Interviewer: The target is a DUF2829 domain-containing protein from Alphaproteobacteria: MGMGRKGEDGDTASEDQTVVGPATFGLDFGDALRALKRGERVCRAGWNGKSMWLAKTPGSIVPATAASRTGALLAYVEAESVEEVRILPHIDMRAADGSLVIGWLASQTDMLAEDWMIVPADAA

The starting binder is a nanobody, numbered sequentially along its chain: QLQLVESGGGLVQAGGSLRLSCTASGSTSGQGWFRQGPGKEREFVAYINVRSGITYYADSVKGRFTISRDNAKNTLYLQMNSLKSEDTAVYYCAARSLSDRDEQVWGKGTRVTVSS

Folding the sequences together gives this model.
């Protein structure tokens, strides 16, 4: 019977026992990539939990008419004379200052690290 | 199955020191400390990879806390120096199973209170 225990609905069973569950810390990069592919957010322990994390963004097909702003998408549409653009999946980073970096670049230090962790979901 | 028992928590004045211990009942590939302050989410404190001995720390504790392990006793330590009121929390030991890379275990926690 596996279901997690509810906090205190008035019948708080023993919540102080050792909890066993899937690994969420001490992961290598391969495990972190698998977590990203499952839709989970990941971070390095060394990023100090400052709300820095990575998430995968699925690919999409964007019609050329939606490229109404300046930037790479508009430049591509104009240069290639296409009616739509396939945007591949990518990994994005929430930076410490709250900005979102599209297209996170893994360093070799990141790839070889063994301190990857899954960011807990608040309500997911 | 893997079990973890923490000890060493208590009441300490700011600027003081405590050492937490966590004894594991079986083999682990990595162990760490997490903490949960009042009304806050559980946060990472420190981690050690058992095989390599490489350690990692949250910035908020770096330079003040030291994680270490006694392999013969299968015991993880957290030496906490220069304690601050914001270090007040329940400290949980966590471990990765050596035999099942998809498994982790949490201890029950040990309470640390830092008074001014």
């Amino acid at each position: 019977m596996g279901m997690g225990r509810k906090g205190e609905d008035g019948d708080t069973a023993s919540e102080d026992q050792t909890v066993v569950g899937p690994a969420t810390f001490g992961l290598d990069f391969g495990d972190a990539l698998r977590a990203l592919k499952r839709g989970e957010r990941v971070c390095r322990a060394g990023w100090n939990g400052k709300s820095m994390w990575l998430a995968k963004t699925p690919g999409s097909i964007v019609p050329a008419t939606a490229a109404s702003r300046t930037g790479a998408l508009l430049a591509y549409v104009e240069a290639e004379s296409v009616e739509e653009v396939r945007i591949l999946p990518h990994i994005d980073m929430r930076a410490a200052d709250g900005s979102l970096v599209i297209g996170w670049l893994a360093s070799q230090t990141d790839m070889l690290a063994e301190d990857w962790m899954i960011v807990p979901a608040d309500a997911a | 199955q893997l079990q973890l028992v923490e000890s060493g928590g208590g009441l300490v004045q700011a600027g003081g020191s405590l050492r937490l211990s966590c004894t594991a009942s079986g083999s682990t590939s990595g162990q760490g400390w997490f903490r949960q302050g009042p009304g806050k989410e559980r946060e990472f404190v420190a981690y050690i990879n058992v095989r390599s001995g490489i350690t990692y720390y949250a910035d908020s504790v770096k330079g003040r806390f030291t994680i270490s392990r006694d392999n013969a006793k299968n015991t993880l330590y957290l030496q906490m120096n220069s304690l601050k009121s914001e270090d007040t929390a329940v400290y949980y030991c966590a471990a990765r199973s050596l035999s099942d890379r998809d498994e982790q275990v949490w201890g029950k926690g040990t309470r640390v209170t830092v008074s001014s």

Designer: All structures here are computed, so every effect on binding is a prediction rather than a measurement.

Interviewer: The first step makes R96->K and Q104->T in the binder. What happens?

Designer: R96 lies against target A23 and F25 and hydrogen-bonds to the backbone of F25 and G26. Q104 pairs backbones with target G21, contacts A23 through F25, and hydrogen-bonds to T24. The variant ranks far lower than the start, with no reliable bound arrangement. Lysine keeps the charge and threonine stays polar, so those properties alone seem insufficient.

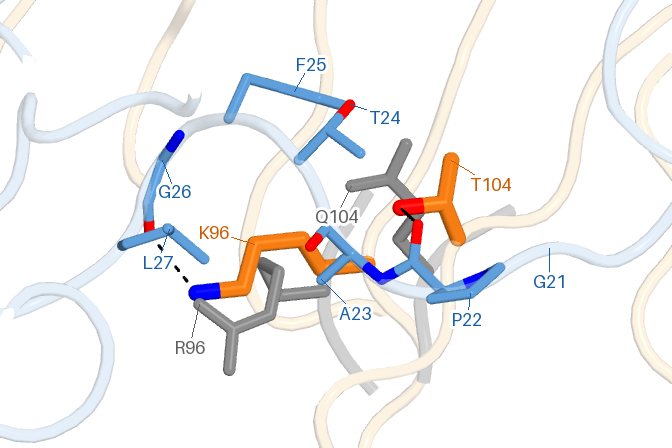
Binder Q104->T and R96->K near target G21 through L27, with old side chains gray, new ones orange and target residues blue. Dashes in these pictures mark polar contacts in a single prediction; the text follows the consensus of the predictions, so the two can differ.

Interviewer: What about Q104->Y with V105->N?

Designer: Q104 bonds to target T24, while V105 rests on target T18 and V20. Computed binding goes down sharply, and the binder cannot be placed with confidence. A bulky ring at 104 or a polar group at 105 could be responsible.

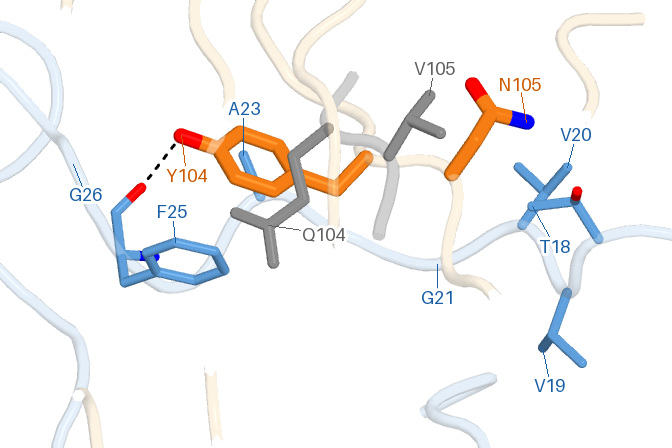
Binder Q104->Y and V105->N near target T18, V20 and F25.

Interviewer: And R96->A with R101->H?

Designer: R96 holds the target backbone, and R101 forms a salt bridge with target D31, close to the like-charged R34. This pair is predicted to impair binding severely. No dependable complex emerges, perhaps because both long, positive hydrogen-bond donors go at once.

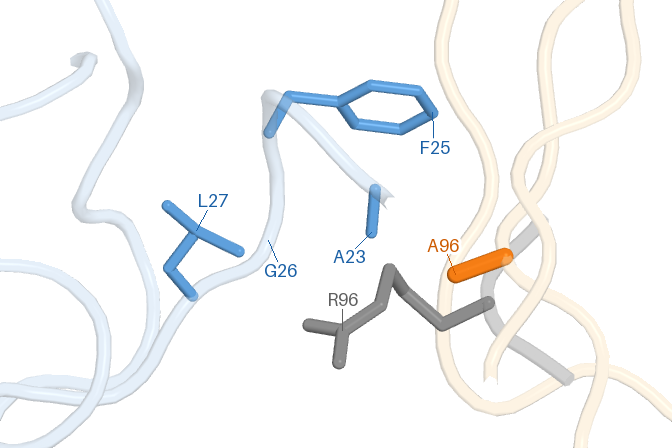
Binder R96->A beside target A23, F25 and G26.

Interviewer: How do Q31->R and Q104->V fare?

Designer: Binder Q31 only grazes target F25, whereas Q104 lies along target A23 through F25. The variant scores far below the start, its placement unresolved. Valine cannot make side-chain hydrogen bonds to target T24, though the added arginine may also matter.

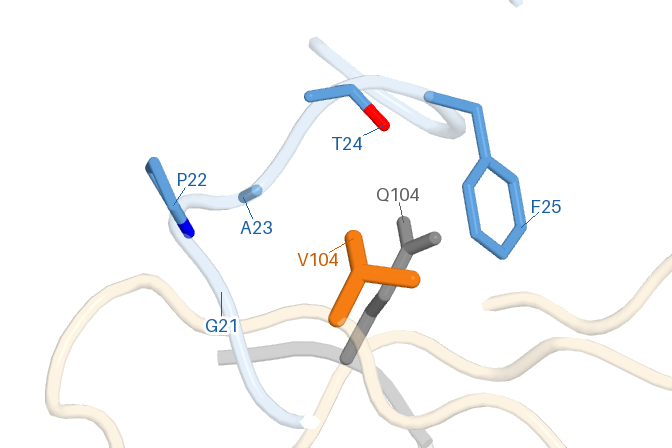
Binder Q104->V beside target G21 through F25.

Interviewer: Suppose R96->Y, R101->Y and D102->T come together.

Designer: The arginines reach target F25, G26 and D31, and D102 pairs backbones with target A23. Computed binding falls steeply, leaving no trustworthy contacts to read. Tyrosine cannot replace the salt bridge, which may be part of the cost.

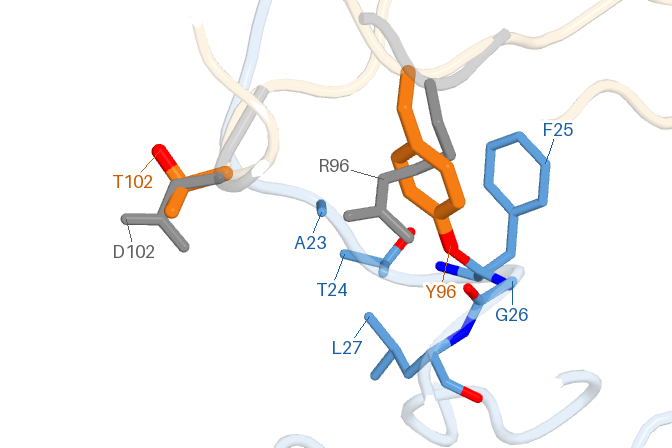
Binder R96->Y and D102->T, overlaid on the earlier pose, near target A23 through L27.

Interviewer: What do Y47->K and R96->L do?

Designer: Both original residues engage target F25 and G26. The substitutions are predicted to diminish binding greatly, and no clear binding mode remains. Losing an aromatic surface and hydrogen bonds at the same target loop is a plausible cause.

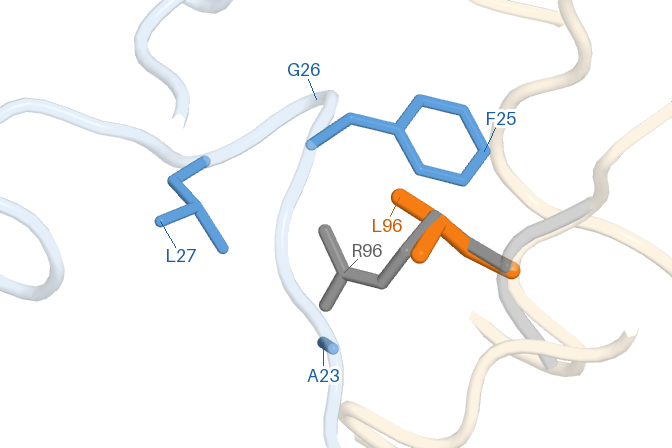
Binder R96->L, overlaid on the earlier pose, near target A23, F25 and G26.

Interviewer: How about Y47->F with E103->T?

Designer: Y47 sits against target F25 and G26, and E103 against target V20. This variant ranks higher and becomes the running best. F47 keeps the old contacts and adds target D115, while T103 only brushes target G21 through A23. Dropping the hydroxyl may let the ring settle better, but removing a negative charge near an acidic target could also help.

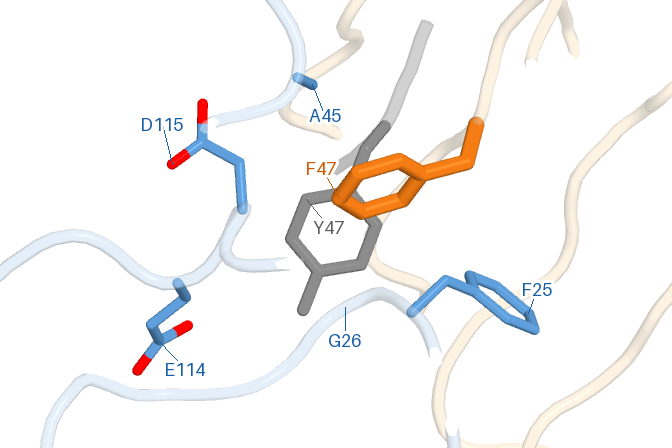
Binder Y47->F among target F25, G26 and D115.

Interviewer: With F47 and T103 carried forward, what follows from R96->Y, Q104->N and V105->L?

Designer: R96 and Q104 hydrogen-bond along target T24 through G26, and V105 touches target V20. The result scores far below the running best and has no convincing docked position. Asparagine keeps the amide with less reach, so even that modest change may disturb the bonding when 96 changes too.

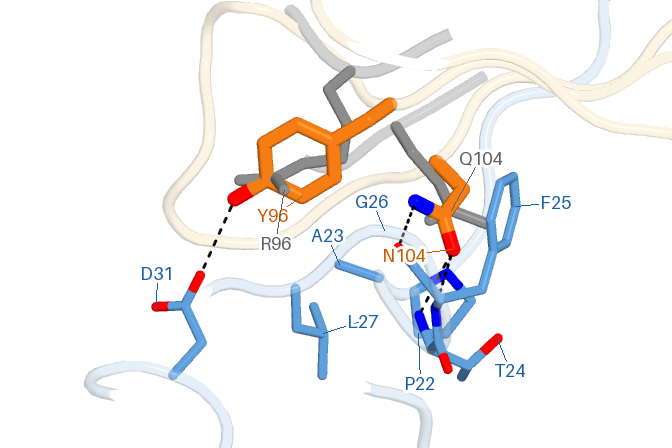
Binder Q104->N and R96->Y near target P22 through L27.

Interviewer: And F47->Y with T103->Y?

Designer: F47 contacts target F25, G26 and D115, while T103 skims target G21 through A23. Computed binding goes down. Y103 reaches target V20, but Y47 gives up D115. That fits a preference for phenylalanine at 47 without isolating it.

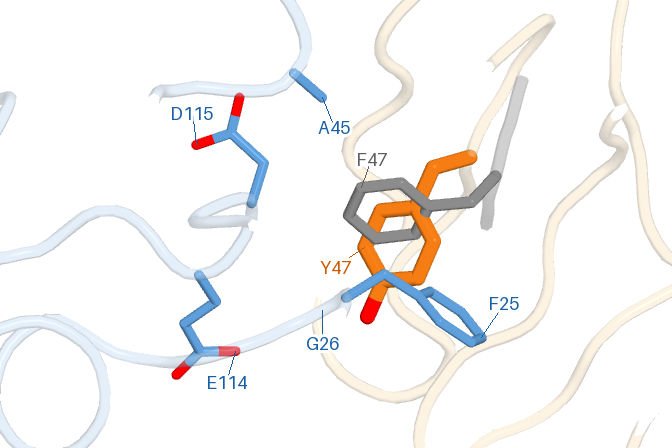
Binder F47->Y among target F25, G26 and D115.

Interviewer: What comes of G30->V and Q104->W?

Designer: Binder G30 hardly reaches target F25, and Q104 fits closely against target A23 through F25. The pair ranks far lower, with no credible complex. Tryptophan may be too large for the glutamine's place, though valine's share is unknown.

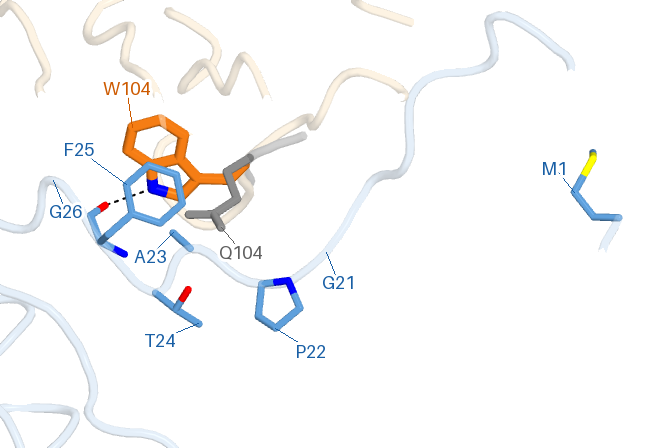
Binder Q104->W beside target G21 through G26.

Interviewer: Take G32->I, F47->L and A94->W.

Designer: All three binder positions face target F25, with G32 making only faint contact. Together the substitutions are predicted to impair binding. I32 and W94 press on F25, and W94 also reaches target A23, but L47 makes only glancing contacts. The binder shifts, R96 loses its bond to the F25 backbone, and binder F44 leaves target M117. Extra bulk may displace the binder from a better fit.

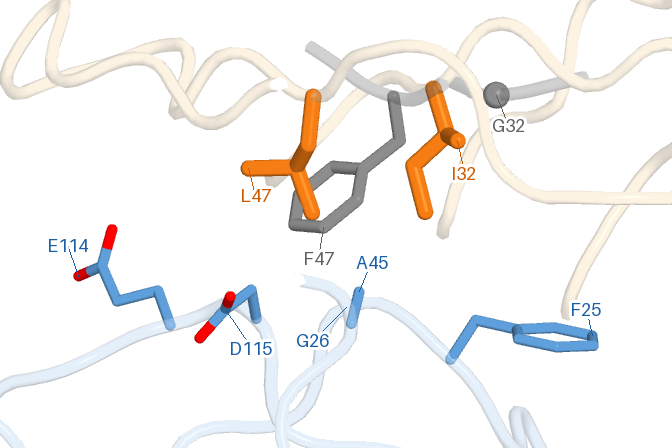
Binder F47->L and G32->I near target F25, G26 and D115.

Interviewer: What about D102->Y alongside Q104->W?

Designer: D102 and Q104 pair backbones with target A23 and G21, respectively. Computed binding drops a long way, and the bound geometry is uncertain. Both variants containing W104 fare badly, which suggests crowding, although each carries another substitution.

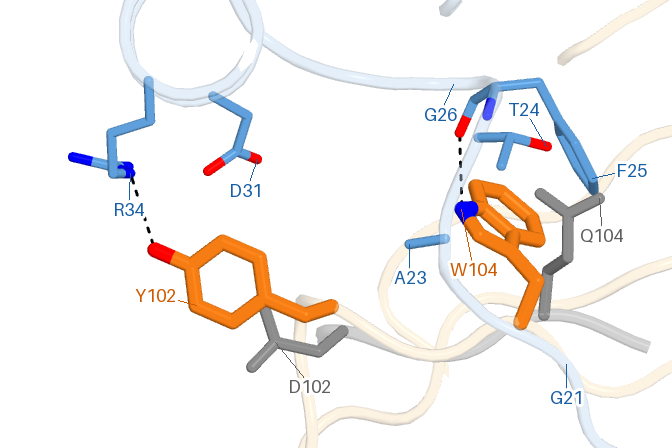
Binder Q104->W and D102->Y near target G21, A23 and F25.

Interviewer: How does the set R96->Y, T103->V and V105->I compare?

Designer: R96 bonds to target F25 and G26, T103 lightly meets target G21 through A23, and V105 rests on target V20. It scores below the running best. Y96 reproduces the arginine's contacts, but V103 and I105 scarcely engage. The binder moves, breaking the backbone bonds from D102 to target A23 and from W106 to target V19, which may explain the decline.

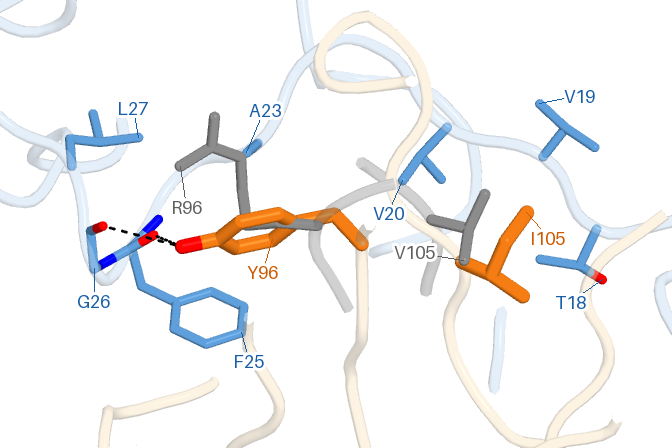
Binder R96->Y and V105->I near target V19, V20, A23 and F25.

Interviewer: And F47->H with R96->I?

Designer: F47 covers target F25, G26 and D115, while R96 combines packing with bonds to the target backbone. This step is predicted to diminish binding. H47 keeps the same neighbours and I96 still touches target A23 and F25, but the hydrogen bonds from 96 vanish. Their loss, or the more polar ring at 47, probably accounts for it.

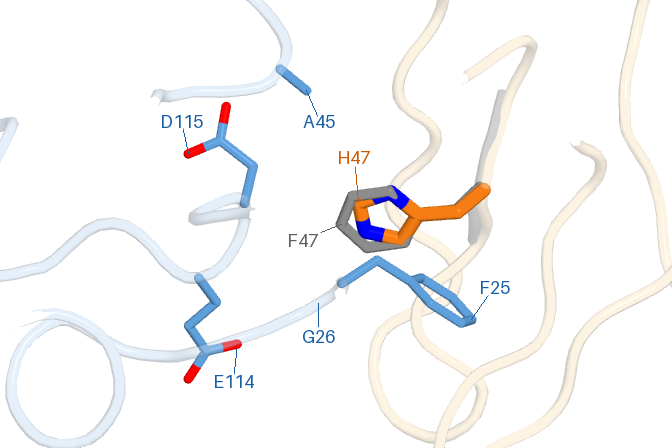
Binder F47->H among target F25, G26 and D115.

Interviewer: What happens with D102->E and Q104->T?

Designer: Both original residues make backbone bonds, to target A23 and G21, and Q104 also bonds to target T24. The variant ranks lower. Both backbone pairings survive, and binder Y56 gains a bond to target E114. T104 still touches target F25 but loses A23 and T24, suggesting that threonine lacks the reach or shape for this spot.

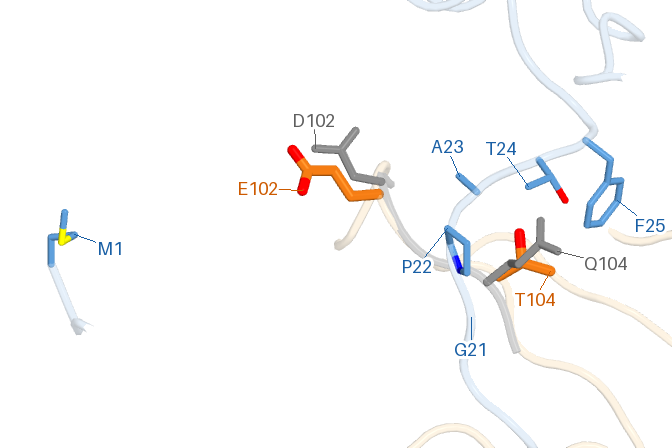
Binder Q104->T and D102->E beside target G21 through F25.

Interviewer: Consider G30->V, Q31->H and V105->Y.

Designer: G30 and Q31 just graze target F25, and V105 lies on target V20. Computed binding goes up, making this the running best. V30 now packs against target F25 and G26, while H31 stays peripheral. Y105 spans target T18 and V20, and the backbone of binder L4 gains a bond to T18. Added packing probably helps, though no single substitution can take the credit.

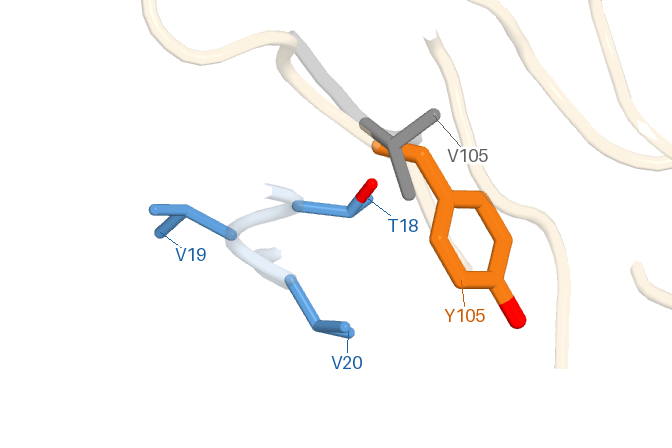
Binder V105->Y beside target T18, V19 and V20.

Interviewer: Building on V30, H31 and Y105, what do F47->Y, R101->P and Q104->D give?

Designer: Here F47 touches target F25, G26, A45 and D115, R101 forms salt bridges with target D28 and D31, and Q104 bonds to target T24. The combination scores below the running best. D104 preserves the hydrogen bonds, but P101 loses both bridges and Y47 loses A45 and D115. Binder N49 also lets go of target E114. The cost seems likelier to come from 47 and 101.

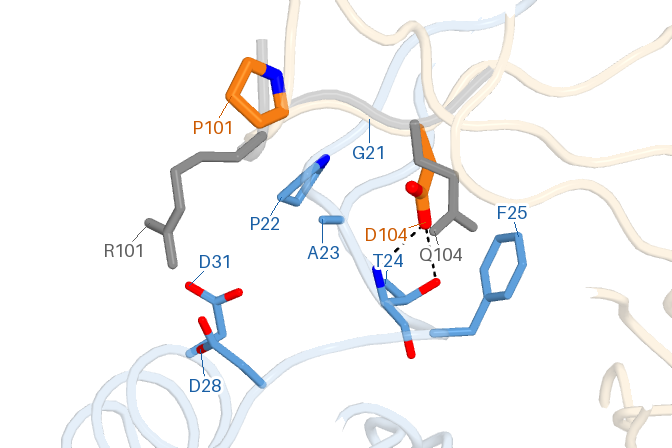
Binder Q104->D and R101->P near target T24, F25, D28 and D31.

Interviewer: And Q104->D with Y105->V?

Designer: Q104 engages target G21 and A23 through F25, while Y105 covers target T18 and V20. This pair is predicted to improve binding and becomes the running best. D104 keeps the packing and the bonds to the G21 and T24 backbones, but loses the bond to the T24 side chain. V105 touches T18, binder T103 picks up V20, and binder L4 loses its bond. These contacts do not readily explain the gain.

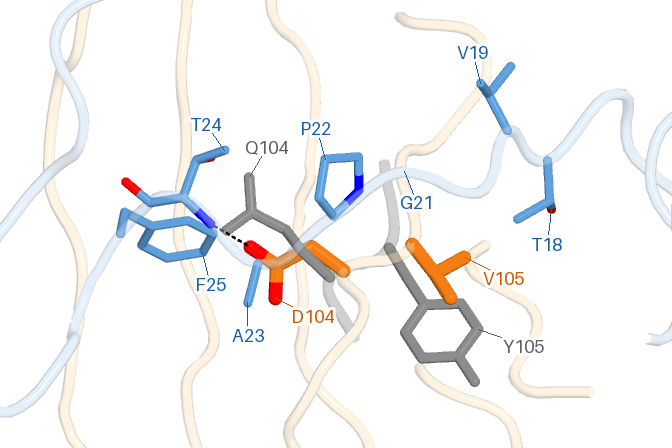
Binder Q104->D and Y105->V near target T18, G21, T24 and F25.

Interviewer: From there, what about R96->W and T103->V?

Designer: R96 rests on target A23 and bonds to the F25 and G26 backbone, and T103 contacts target V20. Computed binding goes down heavily, with no reliable placement. Tryptophan's rigid ring probably cannot mimic arginine's bonding, though valine may contribute.

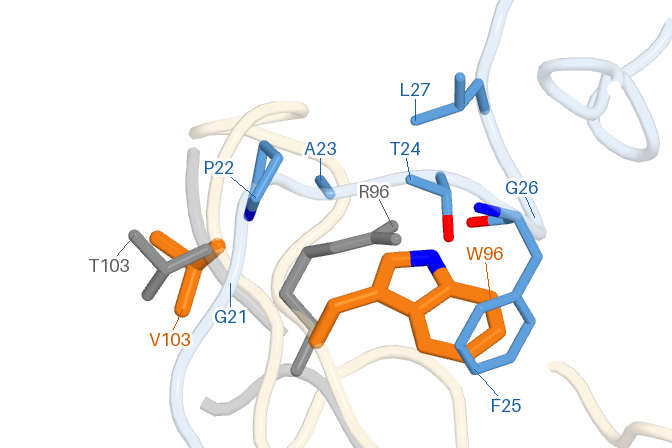
Binder R96->W and T103->V, overlaid on the earlier pose, near target G21 through L27.

Interviewer: Which design ranks highest overall?

Designer: The one carrying G30->V, Q31->H, Y47->F, E103->T and Q104->D, with valine back at 105. It scores far above the start, and its predicted interface is moderately confident.

Its sequence is: QLQLVESGGGLVQAGGSLRLSCTASGSTSVHGWFRQGPGKEREFVAFINVRSGITYYADSVKGRFTISRDNAKNTLYLQMNSLKSEDTAVYYCAARSLSDRDTDVWGKGTRVTVSS

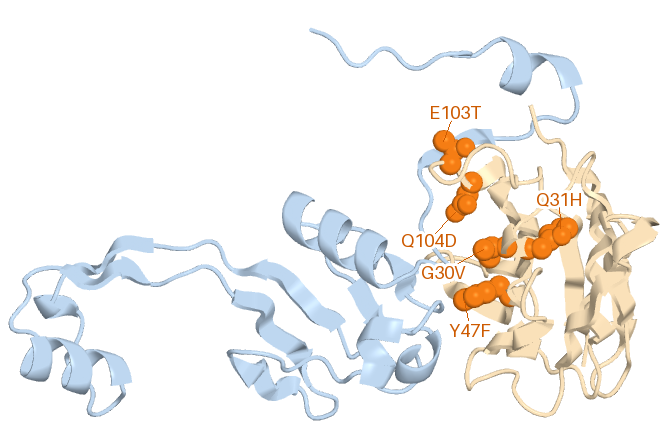
The whole final complex, with the target pale blue, the binder pale orange and side chains that differ from the start as orange spheres.

Interviewer: What does this target want from a binder?

Designer: The predictions favor a snug nonpolar surround for target F25, supplied by binder V30, F34, F47 and A94. Phenylalanine is the preferred ring at 47, where it also reaches target A45 and D115. Binder F44 and Y56 extend that patch, and N49 bonds to target E114.

They also favor backbone pairing from binder 102, 104 and 106 to target A23, G21 and V19. Arginine suits 96, where it donates hydrogen bonds to the target backbone, and 101, where it meets target D28 and D31. Position 104 does best with aspartate or glutamine bonding to target T24, while threonine fits at 103 and either valine or tyrosine at 105.

Because the substitutions come in groups, these preferences are inferences. Still, the predictions argue against replacing either arginine, putting aromatic or beta-branched residues at 104, or adding so much bulk around target F25 that the binder shifts.